A binder for an Hpt domain surface, one swap at a time

The surface to be covered is a mostly helical face of an Hpt domain-containing protein from Treponema sp. It mixes oily patches, small polar residues and charges of both signs, so a binder has to match greasy with greasy and plus with minus. Hpt domains are known for passing phosphate groups along bacterial signalling chains. Every structure and every outcome below is computed, not measured, and whether any of these proteins really binds is unknown.

Target sequence: MTIRECYEKSGEDFNEVYERLLSEDRIIRFAIKFFETPEFSELEKALEEKNADAAFRAAHTFKGNALSMGFLVLAQKVSDIVELLRPRPSAEPGLDEALALFKDFKTEYERIKDIFQELQ
Starting binder sequence: MSLRERRRFRRRFRRAGRGSRRLQRRALRFFLGGYLPDIIRTLFRLLRRAANGNGDSKETAKKIVNAIDEIQDIIILLAIL

In silico complex, binder last:
Amino acid sequence: MTIRECYEKSGEDFNEVYERLLSEDRIIRFAIKFFETPEFSELEKALEEKNADAAFRAAHTFKGNALSMGFLVLAQKVSDIVELLRPRPSAEPGLDEALALFKDFKTEYERIKDIFQELQ
Amino acid sequence: MSLRERRRFRRRFRRAGRGSRRLQRRALRFFLGGYLPDIIRTLFRLLRRAANGNGDSKETAKKIVNAIDEIQDIIILLAIL
């Protein structure tokens, strides 16, 4: 499967990413790097440990990485988790709600990761 | 979620300002800034391996050239973003 086909099957916009990166070779290299970064597993671990600060940092970094590569559905889903975990002086972080949203986010992440494993 | 539903979802996210093209470009600059230290660290590890005569010298030299090429490419991209 080509890099364009991977983006199209994912339901993301390849042309939008190409406008920023200007090369299919760059998109391929950075997509591989995206799935190698530890922020997904760090977020999962932090939520299981109820470590809101670590979960916020991992979610926030993952959101940036997803935005950079044009994975907007992933970026939106993790953005909801970021807002639940954002430190606020007058409120406790929403760990239970974040964990609930994480299940749907994980399903989307694994779907996209499986598609990009078909990249040649 | 269908591909049509995903496209609608993406469009709403962009219009809400949290997924705008401006933010996508800014995020890319930050992503590249985090990626660059990893490549530089790898380059110095390869240089130390070469200096000590460890491993296949031709393969190590090829990996060094590839790391330098990637650093240059990222710097050029950052300059035009």

The binder is a minibinder of three helices. In the starting model, its helix 1 runs past the target's acidic Glu12, Asp13 and Glu16 and its oily Leu72 and Val73. Helix 2 covers the target's Phe30, Lys33, Gly64, Asn65, Leu67 and Ser68. Helix 3 meets the target's Arg26, Arg29 and Phe30. Each candidate is compared with the best design so far, which at first is the starting design.

The first candidate swaps alanine 27 to methionine, in helix 2. Its predicted affinity falls sharply, and the swap is dropped. Ala27 sits against the target's Gly64, Leu67 and Ser68. The model gives no reliable placement for Met27, so its contacts cannot be read. The likely reason is size: a long side chain has little room where a small one fits closely.

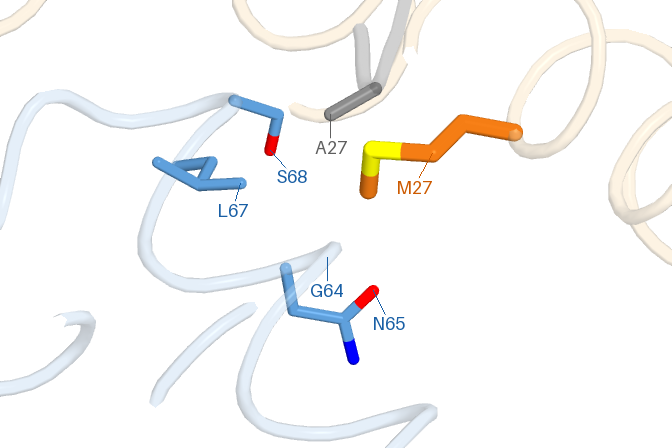
Alanine 27 to methionine, with the old side chain in gray, the new one in orange and the target's Gly64, Asn65, Leu67 and Ser68 in blue; the variant is laid onto the earlier design's pose. Throughout, dashed lines are the polar contacts of just the one model drawn; the description keeps to bonds found in a majority of the models.

Next comes arginine 6 to glycine, in helix 1. This candidate scores far below the best design so far, which stays unchanged. Arg6 forms a salt bridge with the target's Glu108 and lies against Val73 and Arg111, despite sharing Arg111's charge. Glycine has no side chain to do either job, which probably explains the loss, though the new interface is not modelled with confidence.

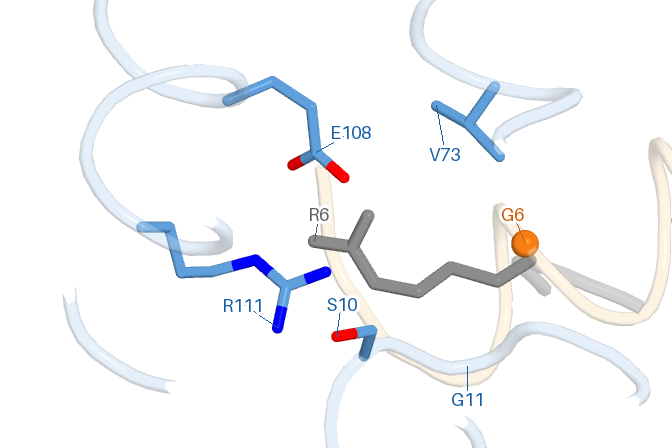
Arginine 6 to glycine, near the target's Ser10, Gly11, Val73, Glu108 and Arg111.

In helix 2, phenylalanine 31 to tyrosine is a small swap that adds one hydroxyl group. It is predicted to weaken binding greatly and is not kept. Phe31 rests on the target's Phe30, Lys33, Asn65 and Ser68. No trustworthy pose emerges for Tyr31; perhaps the added polar group is poorly accommodated in this contact.

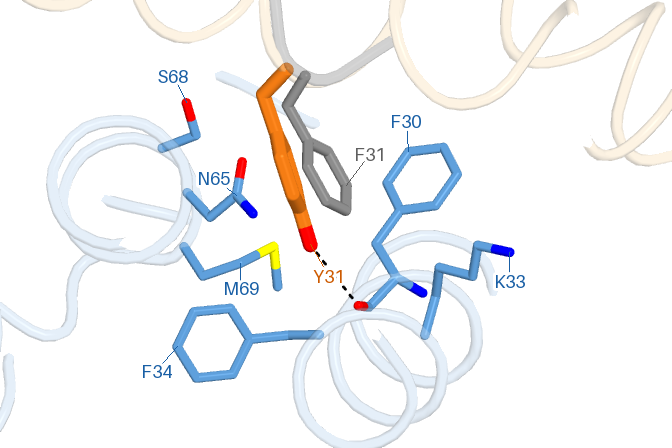
Phenylalanine 31 to tyrosine, with the target's Phe30, Lys33, Phe34, Asn65, Ser68 and Met69.

The following candidate carries four swaps: arginine 10 to serine, phenylalanine 13 to valine, arginine 21 to asparagine and leucine 77 to methionine. It underperforms badly in silico, and all four are set aside. Arg10 pairs with the target's Glu12 and Glu16, and Arg21 with Glu16; Phe13 covers Leu72, Ala75, Gln76 and Ser79, and Leu77 touches Arg26 and Phe30. Losing two positive charges beside acidic residues may hurt, but the swaps cannot be judged separately, and the new contacts are unclear.

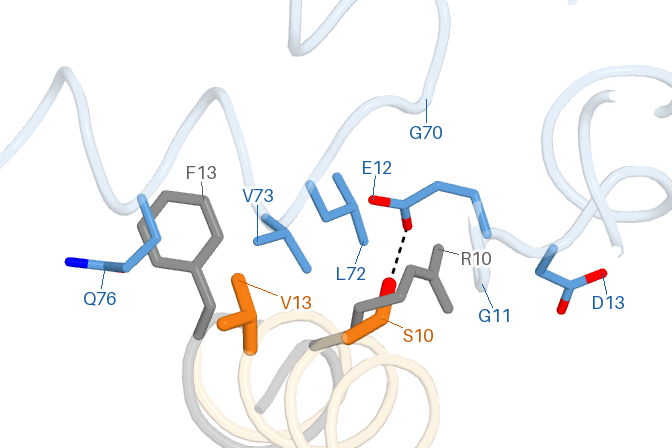
Arginine 10 to serine and phenylalanine 13 to valine, with the target's Gly11, Glu12, Asp13, Gly70, Leu72, Val73 and Gln76.

Another fourfold candidate combines glutamine 24 to isoleucine, phenylalanine 31 to aspartate, tyrosine 35 to phenylalanine and leucine 77 to alanine. The predicted effect is strongly negative, so none is carried forward. Gln24 hydrogen-bonds to the target's Arg20 and also touches Leu67 and Leu72, while Phe31, Tyr35 and Leu77 all meet Phe30. The model loses its hold on the complex. Replacing an aromatic ring with a charged group at position 31 is a plausible cause, but not an isolated one.

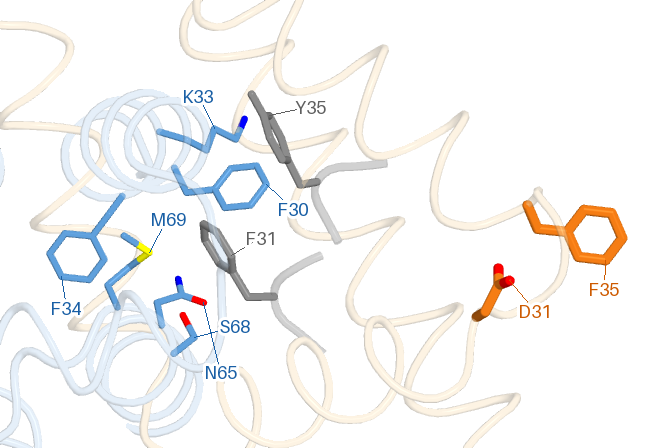
Phenylalanine 31 to aspartate and tyrosine 35 to phenylalanine, laid onto the earlier design's pose, with the target's Phe30, Lys33, Phe34, Asn65, Ser68 and Met69.

Now arginine 6 to lysine is paired with glutamate 70 to glutamine. Predicted affinity drops by a large margin, and the best design so far stands. Lys6 keeps a positive charge for the target's Glu108, so charge at that position does not explain the result. Gln70, in helix 3, gives up the negative charge that Glu70 offers Arg29, which may matter more. With no dependable pose, the two effects stay entangled.

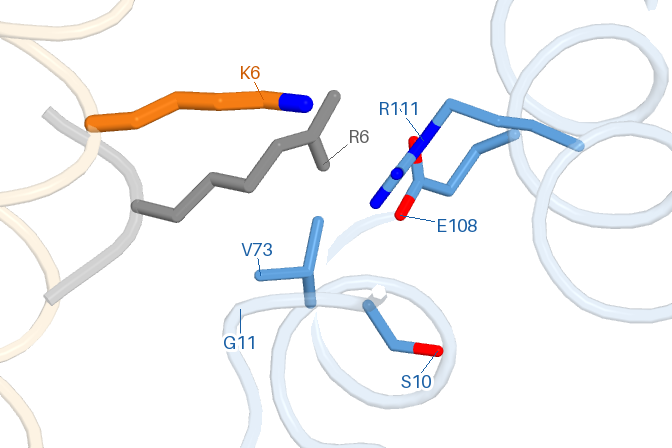
Arginine 6 to lysine, laid onto the earlier design's pose, with the target's Ser10, Gly11, Val73, Glu108 and Arg111.

Glycine 19 to methionine and phenylalanine 31 to leucine form the next pair. The candidate scores far below the best design so far and is discarded. Gly19, in the loop after helix 1, only grazes the target's Leu67 and Leu72. Leu31 remains oily but lacks the flat ring that Phe31 lays on Phe30 and its neighbours, a possible reason for the loss. The new interface cannot be read, and either swap could be to blame.

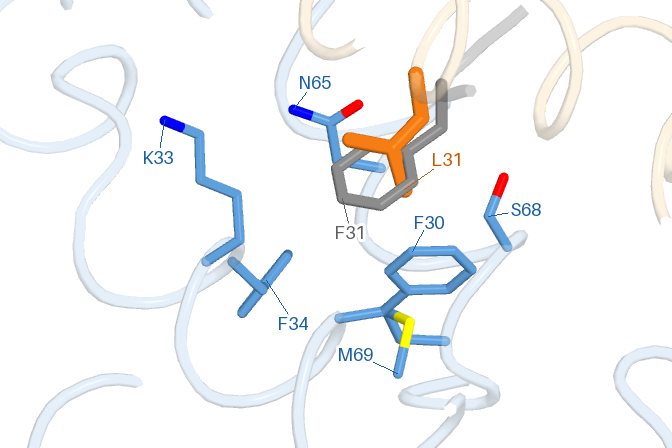
Phenylalanine 31 to leucine, with the target's Phe30, Lys33, Phe34, Asn65, Ser68 and Met69.

Two helix 1 swaps follow: arginine 6 to phenylalanine and phenylalanine 13 to isoleucine. Together they are predicted to weaken binding severely, and neither is retained. Phe6 cannot make the salt bridge with the target's Glu108, and Ile13 replaces a ring that covers Leu72, Ala75, Gln76 and Ser79. The lost charge is the simpler explanation, though the pose is too uncertain to confirm it.

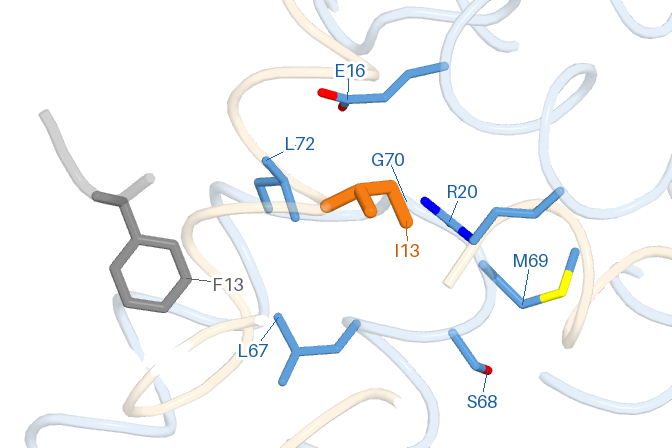
Phenylalanine 13 to isoleucine, laid onto the earlier design's pose, with the target's Glu16, Arg20, Leu67, Ser68, Met69, Gly70 and Leu72.

This candidate takes leucine 3 to arginine, arginine 10 to alanine, arginine 21 to phenylalanine and phenylalanine 31 to leucine. It fares much worse by prediction, leaving the best design so far in place. Leu3 makes only light contact with the target's Glu8, Lys9, Ser10 and Gly11. Arg10 and Arg21 matter more on paper, since both pair with acidic residues, and losing those pairs probably costs something. No confident contacts replace them, and the four swaps cannot be untangled.

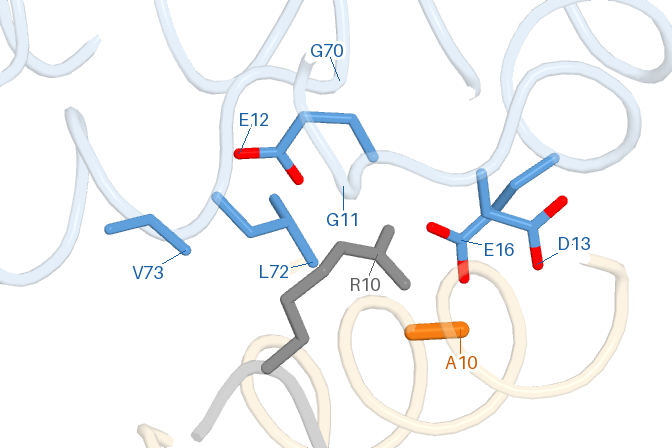
Arginine 10 to alanine, laid onto the earlier design's pose, with the target's Gly11, Glu12, Asp13, Glu16, Gly70, Leu72 and Val73.

Arginine 21 to tyrosine, aspartate 38 to phenylalanine, leucine 77 to phenylalanine and isoleucine 80 to alanine are tried together. In silico the candidate underperforms by a wide margin, and all four are rejected. Arg21 and Asp38 each lose a charge that is paired, with the target's Glu16 and Lys33 respectively, a likely part of the penalty. Leu77 touches Arg26 and Phe30, whereas Ile80 merely brushes Leu22. What the new side chains do is not resolved.

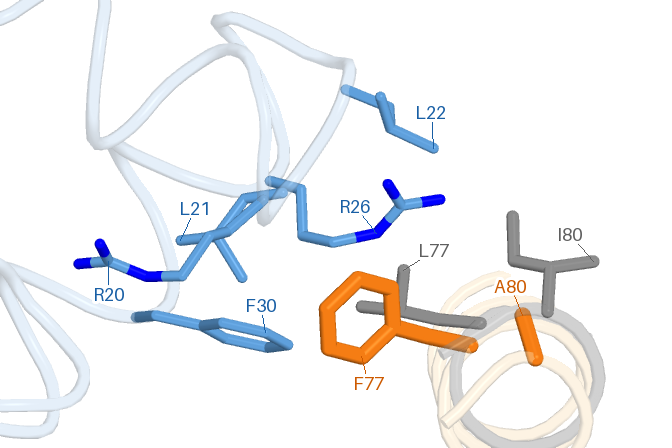
Leucine 77 to phenylalanine and isoleucine 80 to alanine, with the target's Arg20, Leu21, Leu22, Arg26 and Phe30.

The next two swaps are phenylalanine 13 to leucine and tyrosine 35 to proline. Predicted affinity falls steeply, and the design is not updated. Phe13 covers the target's Leu72, Ala75, Gln76 and Ser79; Tyr35 lies on Phe30 and Lys33. Proline generally disrupts helices, and position 35 is within helix 2, so it is a natural suspect. The model settles on no clear interface, and leucine 13 may contribute too.

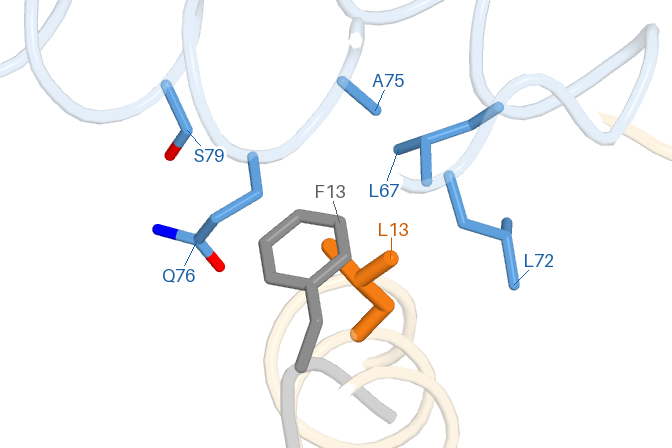
Phenylalanine 13 to leucine, with the target's Leu67, Leu72, Ala75, Gln76 and Ser79.

Arginine 6 to glutamate is tested alone. The predicted effect is strongly negative, and arginine stays. The swap turns a positive charge into a negative one opposite the target's Glu108, so attraction likely becomes repulsion. Arg111 might have welcomed an acid, but no reliable pose shows such a pairing.

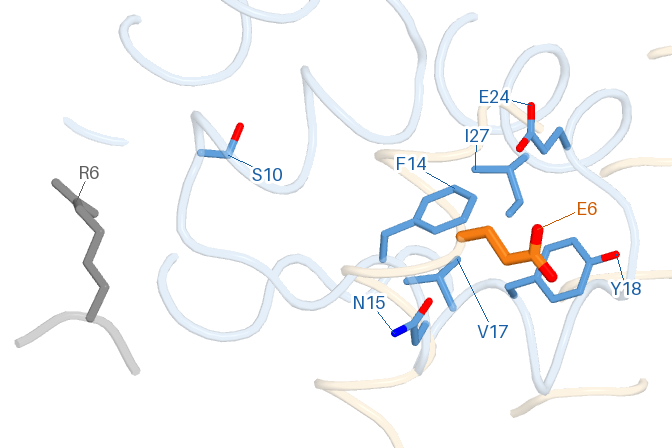
Arginine 6 to glutamate, laid onto the earlier design's pose, with the target's Ser10, Phe14, Asn15, Val17, Tyr18, Glu24 and Ile27.

Aspartate 38 to glutamate is joined by isoleucine 76 to glutamate, in helix 3. This candidate outperforms the starting design in silico and becomes the best design so far. Glu38 keeps the salt bridge with the target's Lys33. Ile76 has no steady contact, while Glu76 comes just within reach of Arg26, where a negative charge may help. The contacts change little, so the gain is only partly explained and cannot be assigned to one swap.

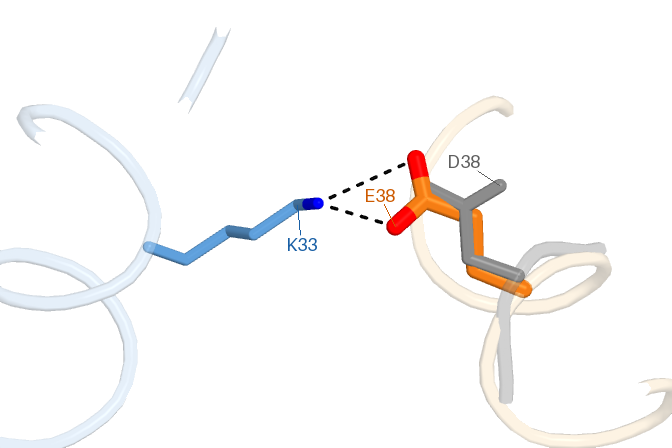
Aspartate 38 to glutamate, beside the target's Lys33.

Built on that design, a candidate swaps phenylalanine 9 to isoleucine, arginine 14 to lysine, tyrosine 35 to tryptophan and isoleucine 80 to arginine. Its predicted affinity rises, and all four swaps are carried forward. Ile9 still covers the target's Val73 and Gln76, and Trp35 still covers Phe30 and Lys33, now with a larger aromatic surface. Arg80 rests more firmly on Leu22. Against this, Lys14 loses the salt bridge with Glu16, and Arg6, Arg10 and Phe13 each lose a contact. The extra coverage by Trp35 and Arg80 may outweigh those losses, but no single swap earns the credit.

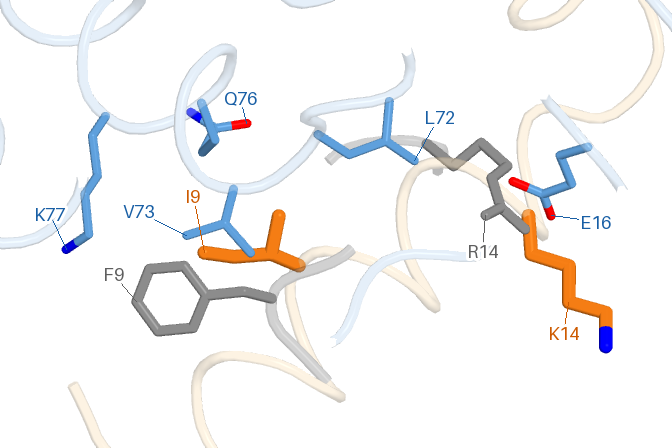
Phenylalanine 9 to isoleucine and arginine 14 to lysine, with the target's Glu16, Leu72, Val73, Gln76 and Lys77.

Arginine 18 to glutamine, in the loop after helix 1, is a single swap. It is predicted to strengthen binding and gives a new best design so far. Arg18 has no steady contact in the preceding design, and in the starting model it sits near the target's Lys63, which has the same charge. Gln18 hydrogen-bonds to Lys63 and Ser79. A neutral, polar side chain plausibly suits this spot better. Arg6, Arg10 and Phe13 also regain the contacts lost in the previous round.

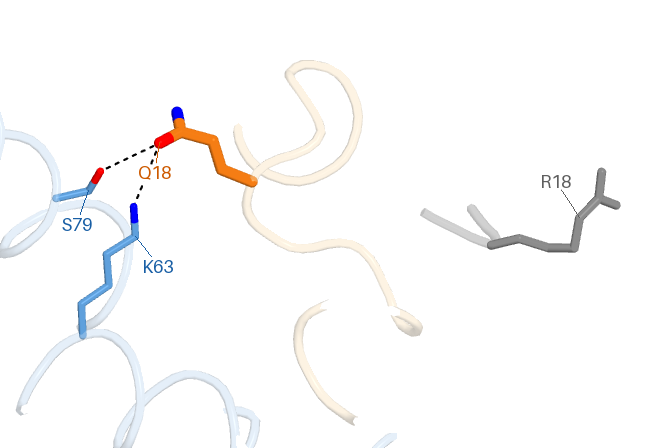
Arginine 18 to glutamine, with the old binder laid onto the new pose, beside the target's Lys63 and Ser79.

Aspartate 69 to glutamine, in helix 3, leaves the prediction about level, and the swap is not adopted. Neither side chain has a steady contact with the target, which fits the absence of a clear effect.

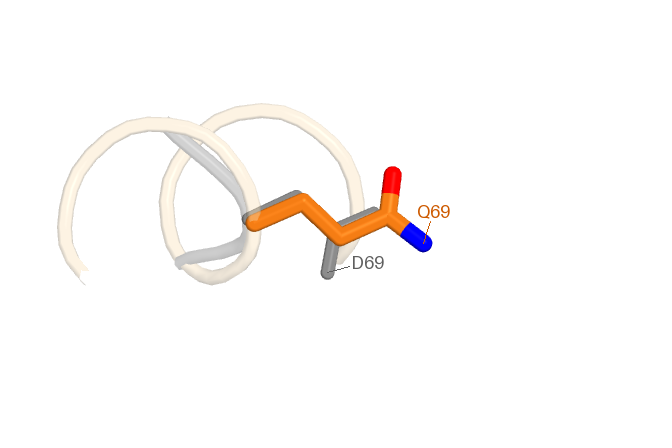
Aspartate 69 to glutamine, where no target residue is close enough to be drawn.

Glutamine 18 to methionine is then combined with phenylalanine 31 to glutamate. The candidate falls far below the best design so far, and both swaps are refused. Met18 cannot make the side-chain hydrogen bonds that Gln18 offers the target's Lys63 and Ser79. Glu31 puts a charge where Phe31 covers Lys33, Phe34, Asn65 and Ser68. Either change could contribute, and the pose is too poorly defined to choose.

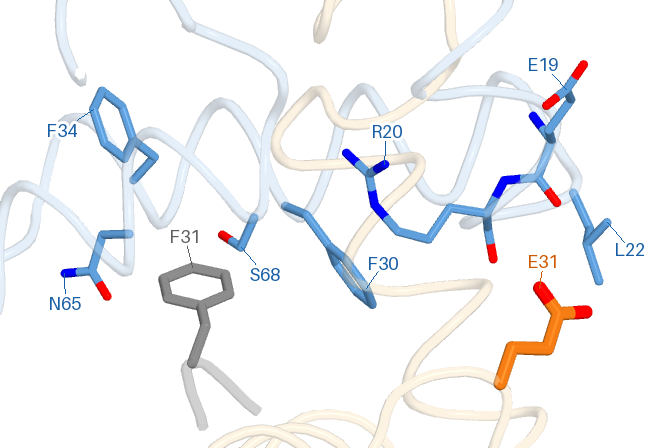
Phenylalanine 31 to glutamate, laid onto the earlier design's pose, with the target's Glu19, Arg20, Leu22, Phe30, Phe34, Asn65 and Ser68.

Leucine 3 to methionine, phenylalanine 13 to valine, glutamate 70 to tyrosine and leucine 77 to methionine make up another candidate. Binding is predicted to weaken greatly, and none is kept. Here the new contacts can be read. Val13 keeps the target's Gln76 and gains Leu72, but loses Ala75 and Ser79. Tyr70 hydrogen-bonds to the backbone of Arg29 in place of a salt bridge, and Met77 touches Leu21 and Arg26 but no longer Phe30. Gln18, though unchanged, loses both its hydrogen bonds. A smaller side chain at 13 and a lost charge at 70 may share the blame.

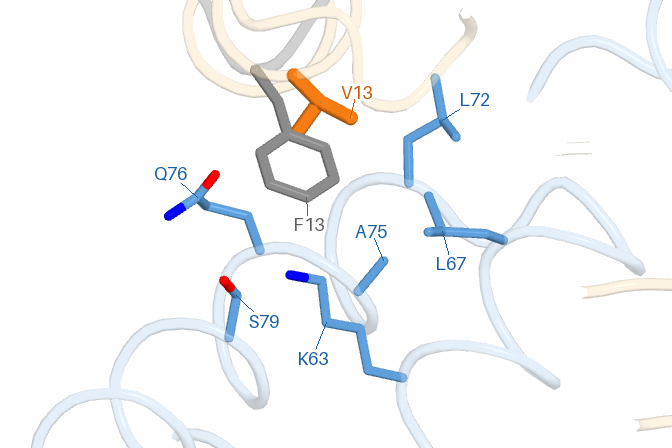
Phenylalanine 13 to valine, with the target's Lys63, Leu67, Leu72, Ala75, Gln76 and Ser79.

The overall best is therefore the design with glutamine 18. It also carries isoleucine 9, lysine 14, tryptophan 35, glutamate 38, glutamate 76 and arginine 80, and its predicted affinity is far above that of the starting design. In its final model, Lys14 again pairs with the target's Glu16.

Final binder sequence: MSLRERRRIRRRFKRAGQGSRRLQRRALRFFLGGWLPEIIRTLFRLLRRAANGNGDSKETAKKIVNAIDEIQDIIELLARL

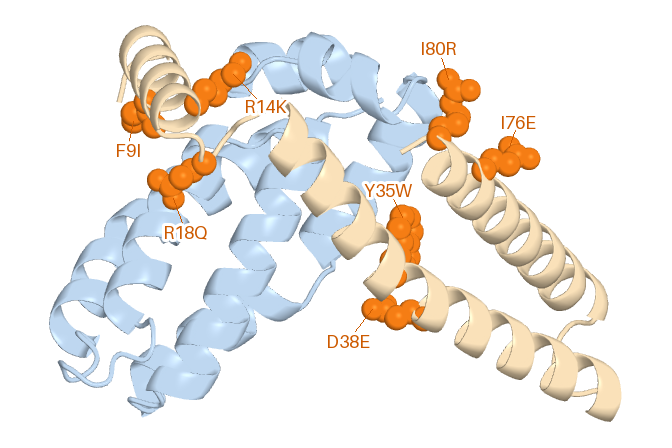
The whole final complex, with the target in pale blue, the binder in pale orange and the side chains that differ from the start as orange spheres.

What does this target want from a binder? The predictions favor a small residue at 27, against the target's Gly64, Leu67 and Ser68, and phenylalanine at 31, where even one added hydroxyl is costly. They favor arginine at 6, facing Glu108: glycine and glutamate each fail alone, while lysine fails only in company and is less settled. At 18, a neutral polar glutamine beside Lys63 and Ser79 improves on arginine.

Other lessons are more tentative, because the swaps came in groups. Phenylalanine at 13 and leucine at 77 look worth keeping, as do positive charges at 10 and 21 near the target's acidic residues. Acids at 38 and 70 suit Lys33 and Arg29. Isoleucine at 9 and tryptophan at 35 are compatible with improvement. The predictions advise against bulk at 27, acids or a hydroxyl at 31, reversed charge at 6 and proline within helix 2. Position 69, which touches nothing, offers little to gain.